The binder, an antibody Fv, covers a surface of the YlxR domain-containing protein from Micrococcaceae made mostly of helices and loops, where leucines lie among charged and polar side chains.

Target: MVPVRTCIGCRREVAQDKAIRLALTAAQNAEPAPPLVVWDTDRALPGRGAWLHRQRECLETALKRKAFNRAFRRTVDPRTLELHDIIGTDG

Starting design: VH: QVQLVQSGAEVKKPGASVKVSCKASGYTFTNYYMNWVRQAPGQGLEWMGDIYPRNGRTQYDKKFQGRVTMTRDTSISTAYMELSRLRSDDTAVYYCARRAVNKTLRLIFAVWGQGTTVTVSS VL: DIQMTQSPSFLSASVGDRVTITCRASQGIYGVLAWYQQKPEKAPKRLIYAADRLDSGVPSRFSGSGSGTEFTLTISSLQPEDFATYYCQQIFRTPTTFGQGTKLEIK

This is the structural model for those sequences.
């Protein structure tokens, strides 16, 4: 059975092998800034994860609704998430 | 130390092709997109396209589609940009640039090559 | 495609001045924006990423702000070495696009 996750964008179920994992990383500077949200395509980063469909709409919905803060249960910074890196060309 | 070193300046005639190289060092070449950006004299920066070195997948700006080919050789950590059917308005400095964002915390930075001047004159 | 419009295109200011450069995106880019400084005959140098995060080694007089479609780069006290051309870039969606640039000259 393929594990099933909830997409934080559309809030529908997604098979884990059809989803991209998101994880937190620290900001570059030493001051307290919210941790960055990054694509964890290798599923190698520790800690709490979140999941998205590999679709532009799901990422944009998550950004509009501040879904990342809810999913990670803290203030986080999704402003390094590029559509190009893990979501194919939109046609 | 992360570096991108580009091939030397080129002078070409209209209708010719040019192939610029960009040799990467100081990081895992296959883990980061390589971008190509050009700048005509006195003008702004213009993105041309990118390549993902692990699998060679490319994406080109539609302005260059059909004239540009981006390739890489992972054995020597080198990316290439070839522009064909050159015109005088292709005269520019051509840069390779690695994206600032990566999958690890410690490598969030931007790296640009020194630029390659390509002059197209009749 | 997302167009980036910078203003002003040209700015003349004195050492010590506070300067502000504005960049507007034609659609939302969710803060996935960088600012660059370019000096003559040199490659661009990134100053700011994620709209408001300073790169390592960038002086604290540089700051970024904005969200949605409106973004600003501020230099709080202009120094002689800040004479350069400045560009914004959206990197949310390909083709990634640059503003047309702001040439900053010291009076």
């Amino acid at each position: 059975m393929v594990p099933v996750r909830t997409c934080i964008g559309c809030r529908r179920e997604v098979a884990q092998d059809k989803a991209i994992r998101l994880a937190l990383t620290a900001a570059q500077n030493a001051e307290p800034a919210p941790p960055l949200v990054v694509w964890d395509t290798d599923r190698a980063l520790p800690g709490r994860g979140a999941w998205l469909h590999r679709q532009r709409e799901c990422l944009e919905t998550a950004l509009k609704r501040k879904a990342f803060n809810r999913a990670f249960r803290r203030t986080v910074d999704p402003r390094t998430l590029e559509l190009h890196d893990i979501i194919g060309t939109d046609g | 130390q992360v570096q991108l070193v580009q091939s030397g300046a080129e002078v070409k005639k209209p209708g010719a092709s040019v192939k610029v190289s960009c040799k990467a060092s100081g990081y895992t070449f296959t883990n980061y997109y390589m971008n190509w950006v050009r700048q005509a004299p006195g003008q702004g920066l213009e993105w041309m396209g990118d390549i993902y070195p692990r699998n060679g997948r490319t994406q080109y700006d539609k302005k260059f589609q059909g004239r540009v080919t981006m390739t890489r050789d992972t054995s020597i950590s080198t990316a290439y940009m070839e522009l064909s059917r050159l015109r005088s308005d292709d005269t520019a400095v051509y840069y390779c640039a690695r994206r600032a964002v990566n999958k690890t915390l410690r490598l969030i930075f931007a790296v640009w090559g020194q630029g390659t001047t390509v002059t197209v004159s009749s | 495609d997302i167009q980036m419009t910078q203003s002003p295109s040209f700015l003349s200011a004195s050492v010590g001045d506070r300067v502000t450069i504005t960049c507007r995106a034609s659609q939302g880019i969710y803060g996935v924006l960088a600012w660059y400084q370019q000096k003559p005959e040199k490659a661009p140098k990134r100053l700011i990423y994620a709209a408001d995060r300073l790169d390592s080694g960038v002086p604290s007089r540089f700051s970024g702000s904005g969200s949605g479609t409106e973004f600003t780069l501020t230099i709080s006290s202009l120094q002689p070495e800040d004479f350069a051309t400045y560009y914004c870039q959206q990197i949310f969606r390909t083709p990634t696009t640059f503003g047309q640039g702001t040439k900053l000259e010291i009076k």

All structures and outcomes here are computed, with each mutation's effect inferred from a predicted interface rather than measured. Numbering runs sequentially along each chain, not by an antibody scheme. Each candidate is built on, and compared with, the best design so far, called the parent sequence.

## Candidate 1

Problem: What do heavy-chain R99->S + light-chain D52->Y do?

Solution: They bring a large predicted loss. Heavy-chain R99, in CDR-H3, forms salt bridges with target E82 and D85, and light-chain D52, in CDR-L2, with target R79. Neither replacement is charged, a likely cause, though the variant cannot be placed reliably on the target.

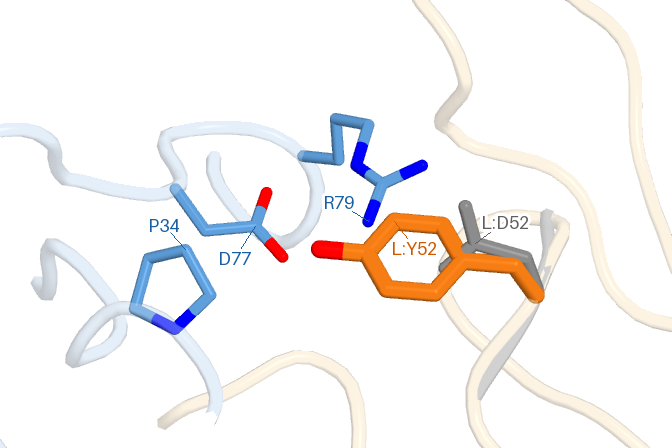
Light-chain D52->Y overlaid on the parent pose, old side chain gray and new orange, with target P34, D77 and R79 in blue. In every panel, a dashed line is a polar contact in that particular model; the description keeps to bonds found in a majority of the models.

## Candidate 2

Problem: How do heavy-chain Y33->L + light-chain Y49->R fare?

Solution: Computed binding falls sharply, and the pose becomes uncertain. Heavy-chain Y33, in CDR-H1, rests against target H84 and D85, while light-chain framework residue Y49 meets target Q28. Losing either aromatic ring may cost useful packing.

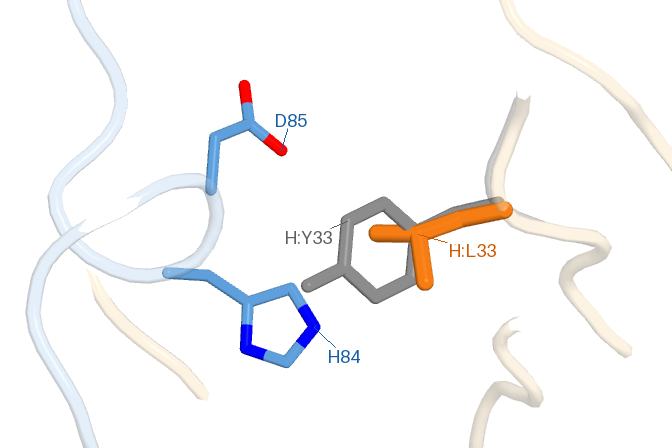
Heavy-chain Y33->L overlaid on the parent pose, beside target H84 and D85.

## Candidate 3

Problem: What follows from heavy-chain R99->K + light-chain A51->W?

Solution: The predicted loss is large, with no dependable pose. Lysine keeps the charge but may not reproduce arginine's bonding to target E82, H84 and D85. Alternatively, tryptophan may crowd CDR-L2, where the small alanine only grazes target R79.

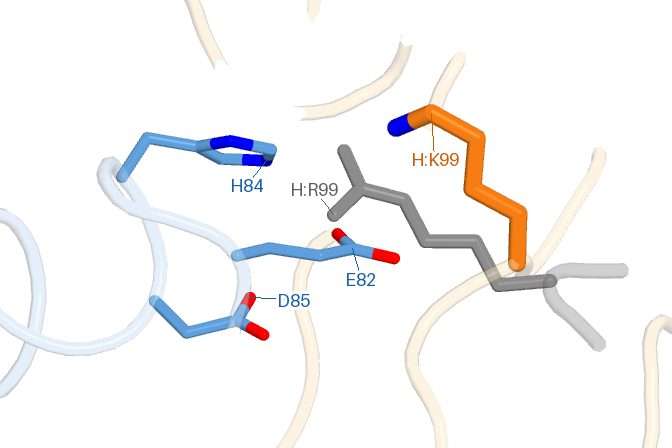
Heavy-chain R99->K with target E82, H84 and D85.

## Candidate 4

Problem: Where do heavy-chain V101->R + light-chain R53->Y take computed binding?

Solution: It goes far down, leaving the pose unresolved. Heavy-chain V101 has no stable target contact, but light-chain R53, in CDR-L2, pairs with target D77, lies against L36 and hydrogen-bonds to the P34 backbone. Disrupting that network is the likelier cause.

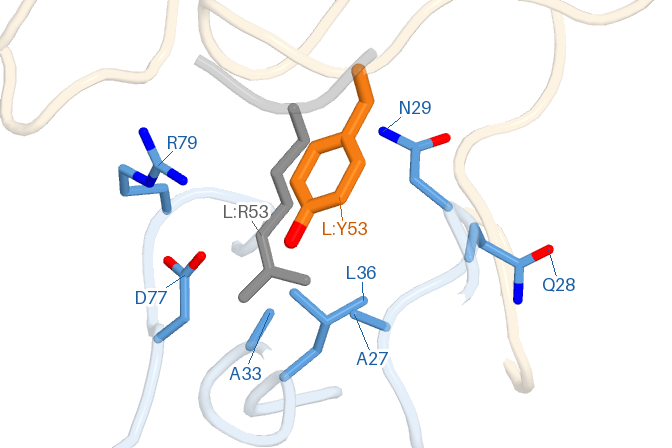
Light-chain R53->Y with target residues including L36, D77 and R79.

## Candidate 5

Problem: What is the effect of heavy-chain Y52->H + heavy-chain I108->K?

Solution: A predicted gain makes this the parent sequence. In CDR-H2, the tyrosine has no lasting contact, whereas histidine hydrogen-bonds to the backbone of target D90 and touches G91. In CDR-H3, position 108 trades a faint contact with target L36 for one with Q28. Reaching the target's C-terminus may help, but neither mutation is tested alone.

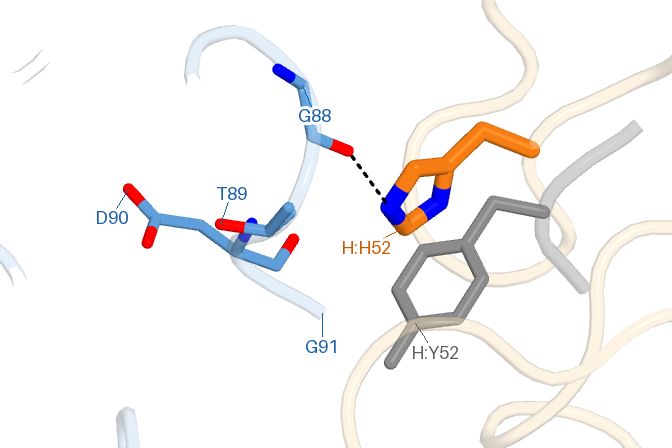
Heavy-chain Y52->H with target G88, T89, D90 and G91.

## Candidate 6

Problem: What happens with heavy-chain Y33->F + light-chain R53->S?

Solution: Computed binding drops steeply, and no trustworthy pose emerges. Phenylalanine retains the ring that meets target H84, but serine is short and cannot form arginine's salt bridge with target D77. Suspicion again falls on losing light-chain R53, although the tyrosine hydroxyl could also matter.

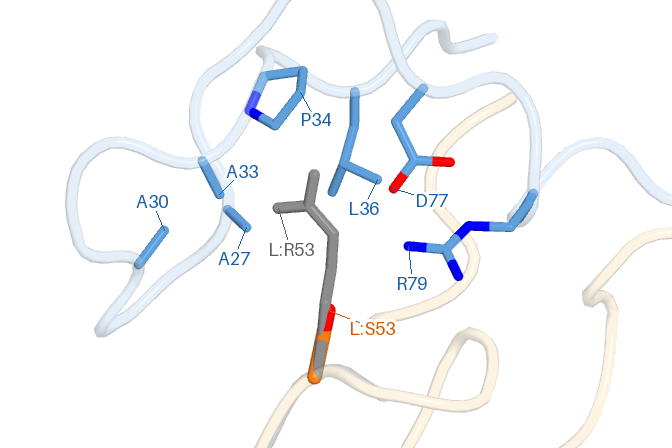
Light-chain R53->S overlaid on the parent pose, near target P34, L36, D77 and R79.

## Candidate 7

Problem: How do heavy-chain A110->Q + light-chain R93->Q compare with the parent sequence?

Solution: Computed binding goes up, and both mutations carry forward. Light-chain Q93, in CDR-L3, keeps the packing against target L83 and adds a hydrogen bond to R56, plausibly because a neutral amide suits that positive neighbour better than arginine does. Heavy-chain position 110 makes no steady contact either way. Elsewhere, light-chain Y30 gains a hydrogen bond to target E60 and light-chain F92 reaches target L59, while heavy-chain R99 loses its salt bridge to target D85.

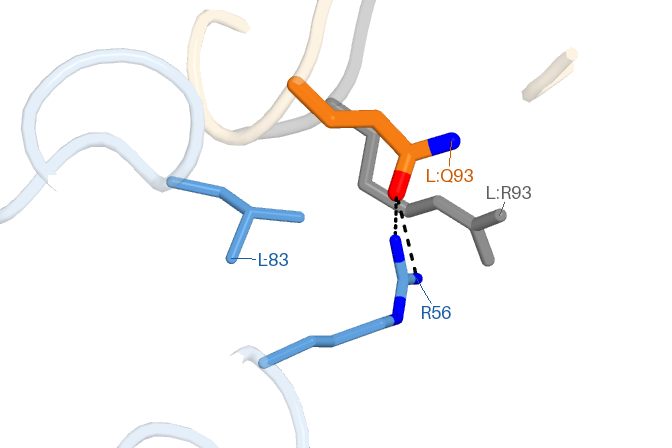
Light-chain R93->Q with target R56 and L83.

## Candidate 8

Problem: What comes of light-chain Y30->K + light-chain G31->Q?

Solution: A large predicted loss results, without a reliable pose. In CDR-L1, Y30 lies across target E60, L63 and K64 and hydrogen-bonds to E60, while G31 only brushes target R79. Lysine probably cannot replace the ring's broad face, and glutamine may fit poorly in glycine's place.

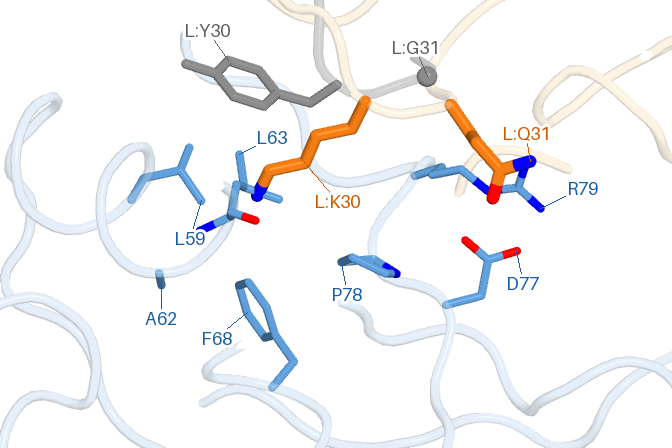
Light-chain Y30->K + light-chain G31->Q overlaid on the parent pose, near target L59, L63 and R79.

## Candidate 9

Problem: What do heavy-chain D50->M + light-chain I91->T change?

Solution: They give a predicted gain and join the parent sequence. In CDR-H2, methionine packs against target H84, which the aspartate now hardly reaches. In CDR-L3, threonine keeps isoleucine's contact with target E82 and adds a hydrogen bond, a natural pairing of hydroxyl and carboxylate. Together these appear to outweigh a lost salt bridge between heavy-chain K103 and target D42.

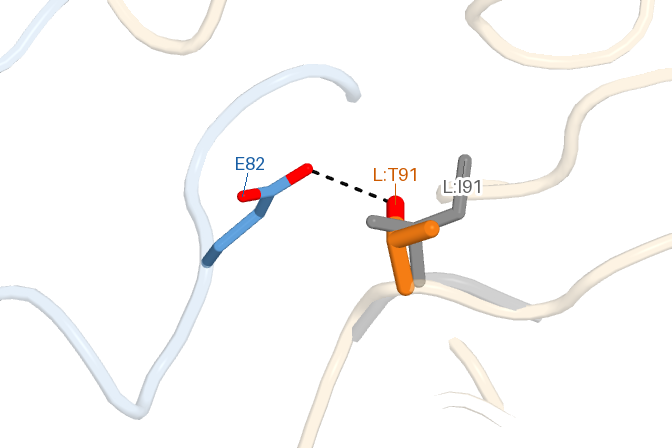
Light-chain I91->T with target E82.

## Candidate 10

Problem: How does the design respond to heavy-chain V101->K + heavy-chain N102->W?

Solution: Computed binding holds about level, so the parent sequence stays. Neither original CDR-H3 residue steadily engages the target, nor does the lysine. Tryptophan settles against target T25, Q28, L36 and V38, and the contacts do not explain why this brings no benefit.

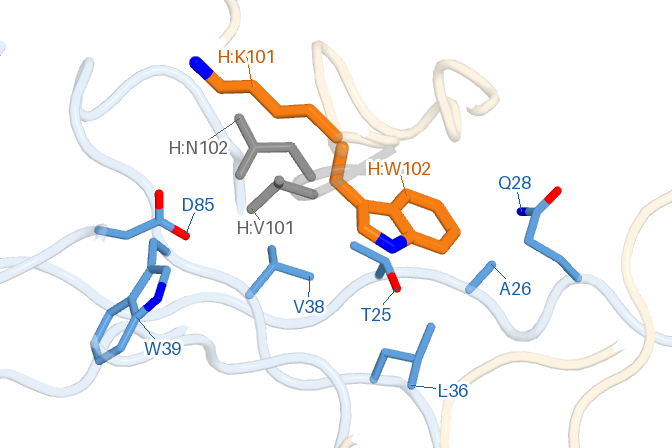
Heavy-chain V101->K + heavy-chain N102->W near target T25, Q28, L36 and V38.

## Candidate 11

Problem: What results from light-chain Y30->E + light-chain T91->M?

Solution: The predicted loss is large, and the pose shifts. Glutamate gives up tyrosine's contacts with target E60, L63 and K64, perhaps repelled by E60, and merely skims R79. Methionine touches target E82 and H84 but lacks threonine's hydrogen bond. Light-chain F92 also loses contact with target L59.

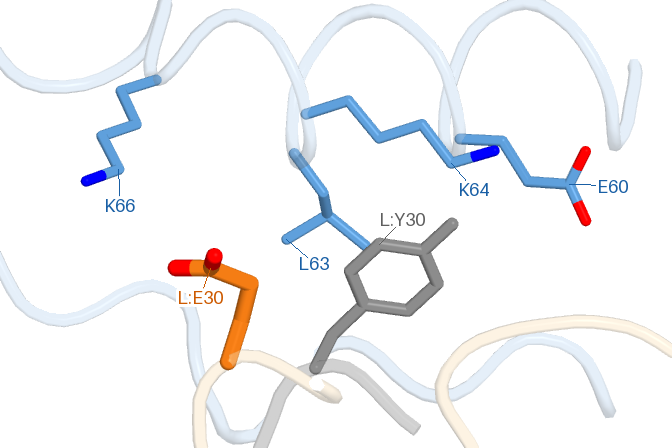
Light-chain Y30->E with target E60, L63, K64 and K66.

## Candidate 12

Problem: How do light-chain G31->W + light-chain V32->Y perform?

Solution: Computed binding goes down markedly. The original small CDR-L1 residues touch only target R79. Tryptophan now meets target L63 and R79, tyrosine meets L81 and E82, and both hydrogen-bond to the target backbone. However, the binder moves and light-chain Y30 loses target E60 and L63, suggesting that the added bulk displaces more valuable contacts.

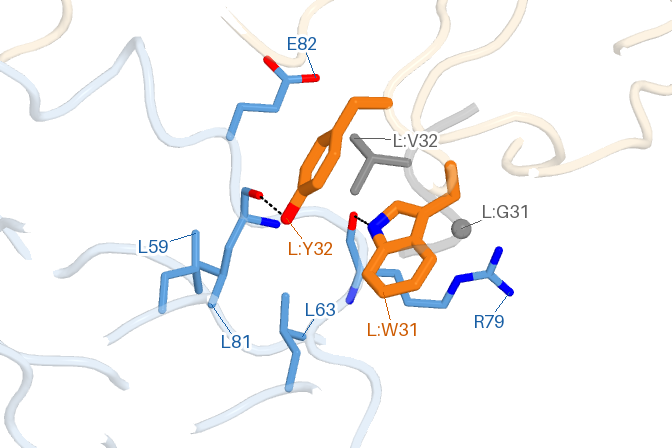
Light-chain G31->W + light-chain V32->Y near target L63, R79, L81 and E82.

## Candidate 13

Problem: What do heavy-chain V101->N + heavy-chain N102->M bring?

Solution: There is little predicted change, and neither is kept. Position 101 still lacks a steady partner, while methionine reaches target L36 and T80, unlike the asparagine it replaces. Extra packing from this part of CDR-H3 again seems to count for little.

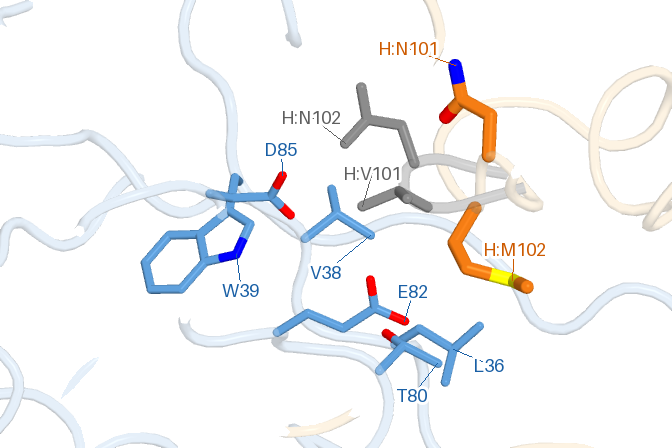
Heavy-chain V101->N + heavy-chain N102->M near target L36, V38 and T80.

## Candidate 14

Problem: What is the outcome of heavy-chain R106->S + light-chain L54->Q?

Solution: Computed binding is roughly unchanged, and the parent sequence stands. CDR-H3 loses a glancing contact with target Q28, and CDR-L2 loses a backbone hydrogen bond to target N29. Both contacts with this target loop therefore look dispensable.

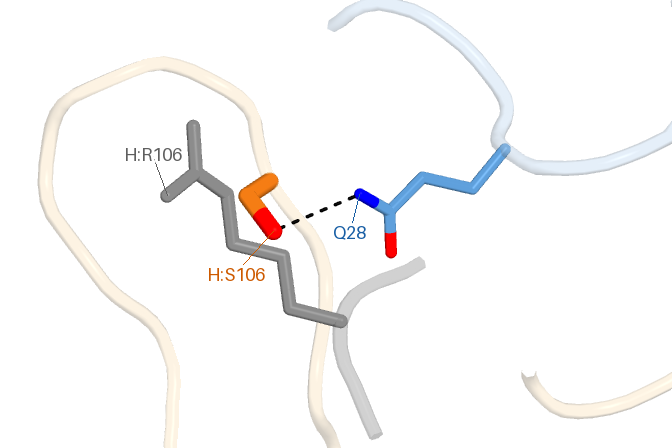
Heavy-chain R106->S near target Q28, with the parent binder overlaid on the new pose.

## Candidate 15

Problem: Where do light-chain Y49->W + light-chain F92->N lead?

Solution: They lead to a large predicted loss and an uncertain pose. In CDR-L3, F92 sits against target L59 and L63, and its backbone hydrogen-bonds to that of target L83. Small, polar asparagine is probably a poor partner for these leucines. Tryptophan may also be too bulky for the site of light-chain Y49, which now rests on target T80.

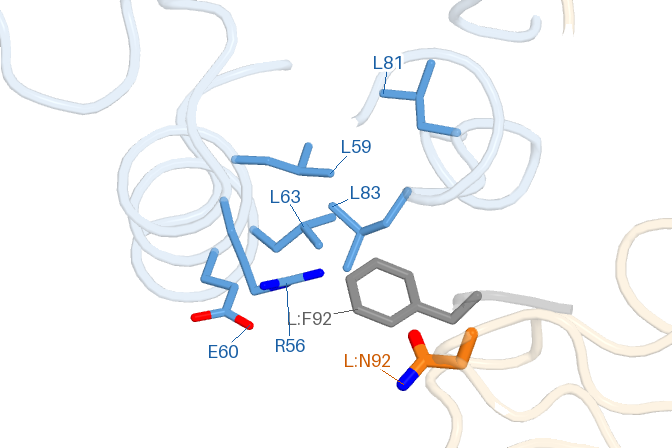
Light-chain F92->N with target residues including L59, L63 and L83.

## Candidate 16

Problem: How do heavy-chain R57->H + light-chain Q93->Y turn out?

Solution: Computed binding stays about the same, so neither is adopted. In CDR-H2, histidine loses arginine's hydrogen bond to the backbone of target G88. In CDR-L3, tyrosine exchanges glutamine's hydrogen bond to target R56 for one to E60 and leans on both residues, while light-chain T94 leaves target H84. These changes may cancel out.

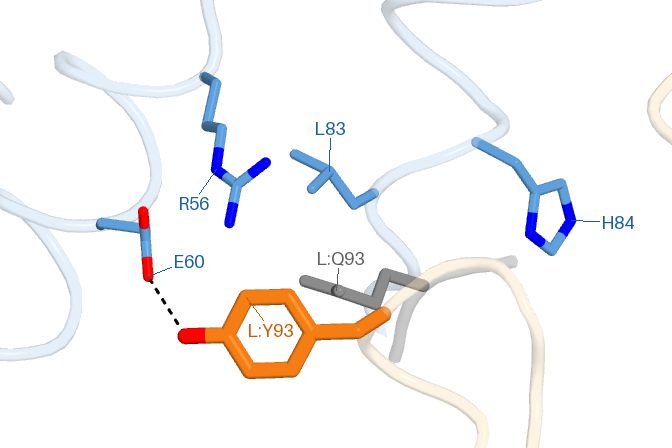
Light-chain Q93->Y with target R56, E60, L83 and H84.

## The resulting design

Candidate 9 is the best overall, with a large predicted gain over the start. It carries heavy-chain D50->M + Y52->H + I108->K + A110->Q and light-chain I91->T + R93->Q.

Final design: VH: QVQLVQSGAEVKKPGASVKVSCKASGYTFTNYYMNWVRQAPGQGLEWMGMIHPRNGRTQYDKKFQGRVTMTRDTSISTAYMELSRLRSDDTAVYYCARRAVNKTLRLKFQVWGQGTTVTVSS VL: DIQMTQSPSFLSASVGDRVTITCRASQGIYGVLAWYQQKPEKAPKRLIYAADRLDSGVPSRFSGSGSGTEFTLTISSLQPEDFATYYCQQTFQTPTTFGQGTKLEIK

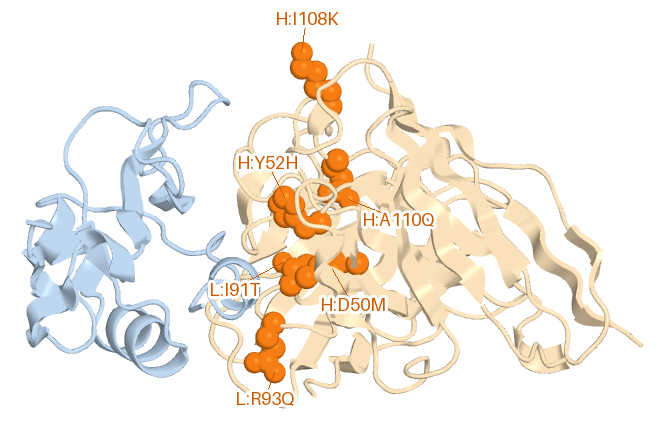
The whole final complex, target pale blue and binder pale orange, with side chains that differ from the start as orange spheres.

## What this target wants

Because the mutations come in pairs, the role of each position is an inference. The predictions favor aromatic light-chain Y30 and F92 against the target helix bearing L59, E60 and L63. They also favor complementary charges: light-chain D52 with target R79, light-chain R53 with target D77, and heavy-chain R99 with target E82. Around these, they prefer neutral hydrogen-bonding side chains at light-chain 91 and 93, methionine at heavy-chain 50 against target H84, and histidine at heavy-chain 52.

Heavy-chain 101, 102 and 106 tolerate change without predicted benefit. The predictions argue against removing the central rings or charge pairs, and against bulky residues at light-chain 31, 32 and possibly 51, since new contacts are of little use if they dislodge existing ones.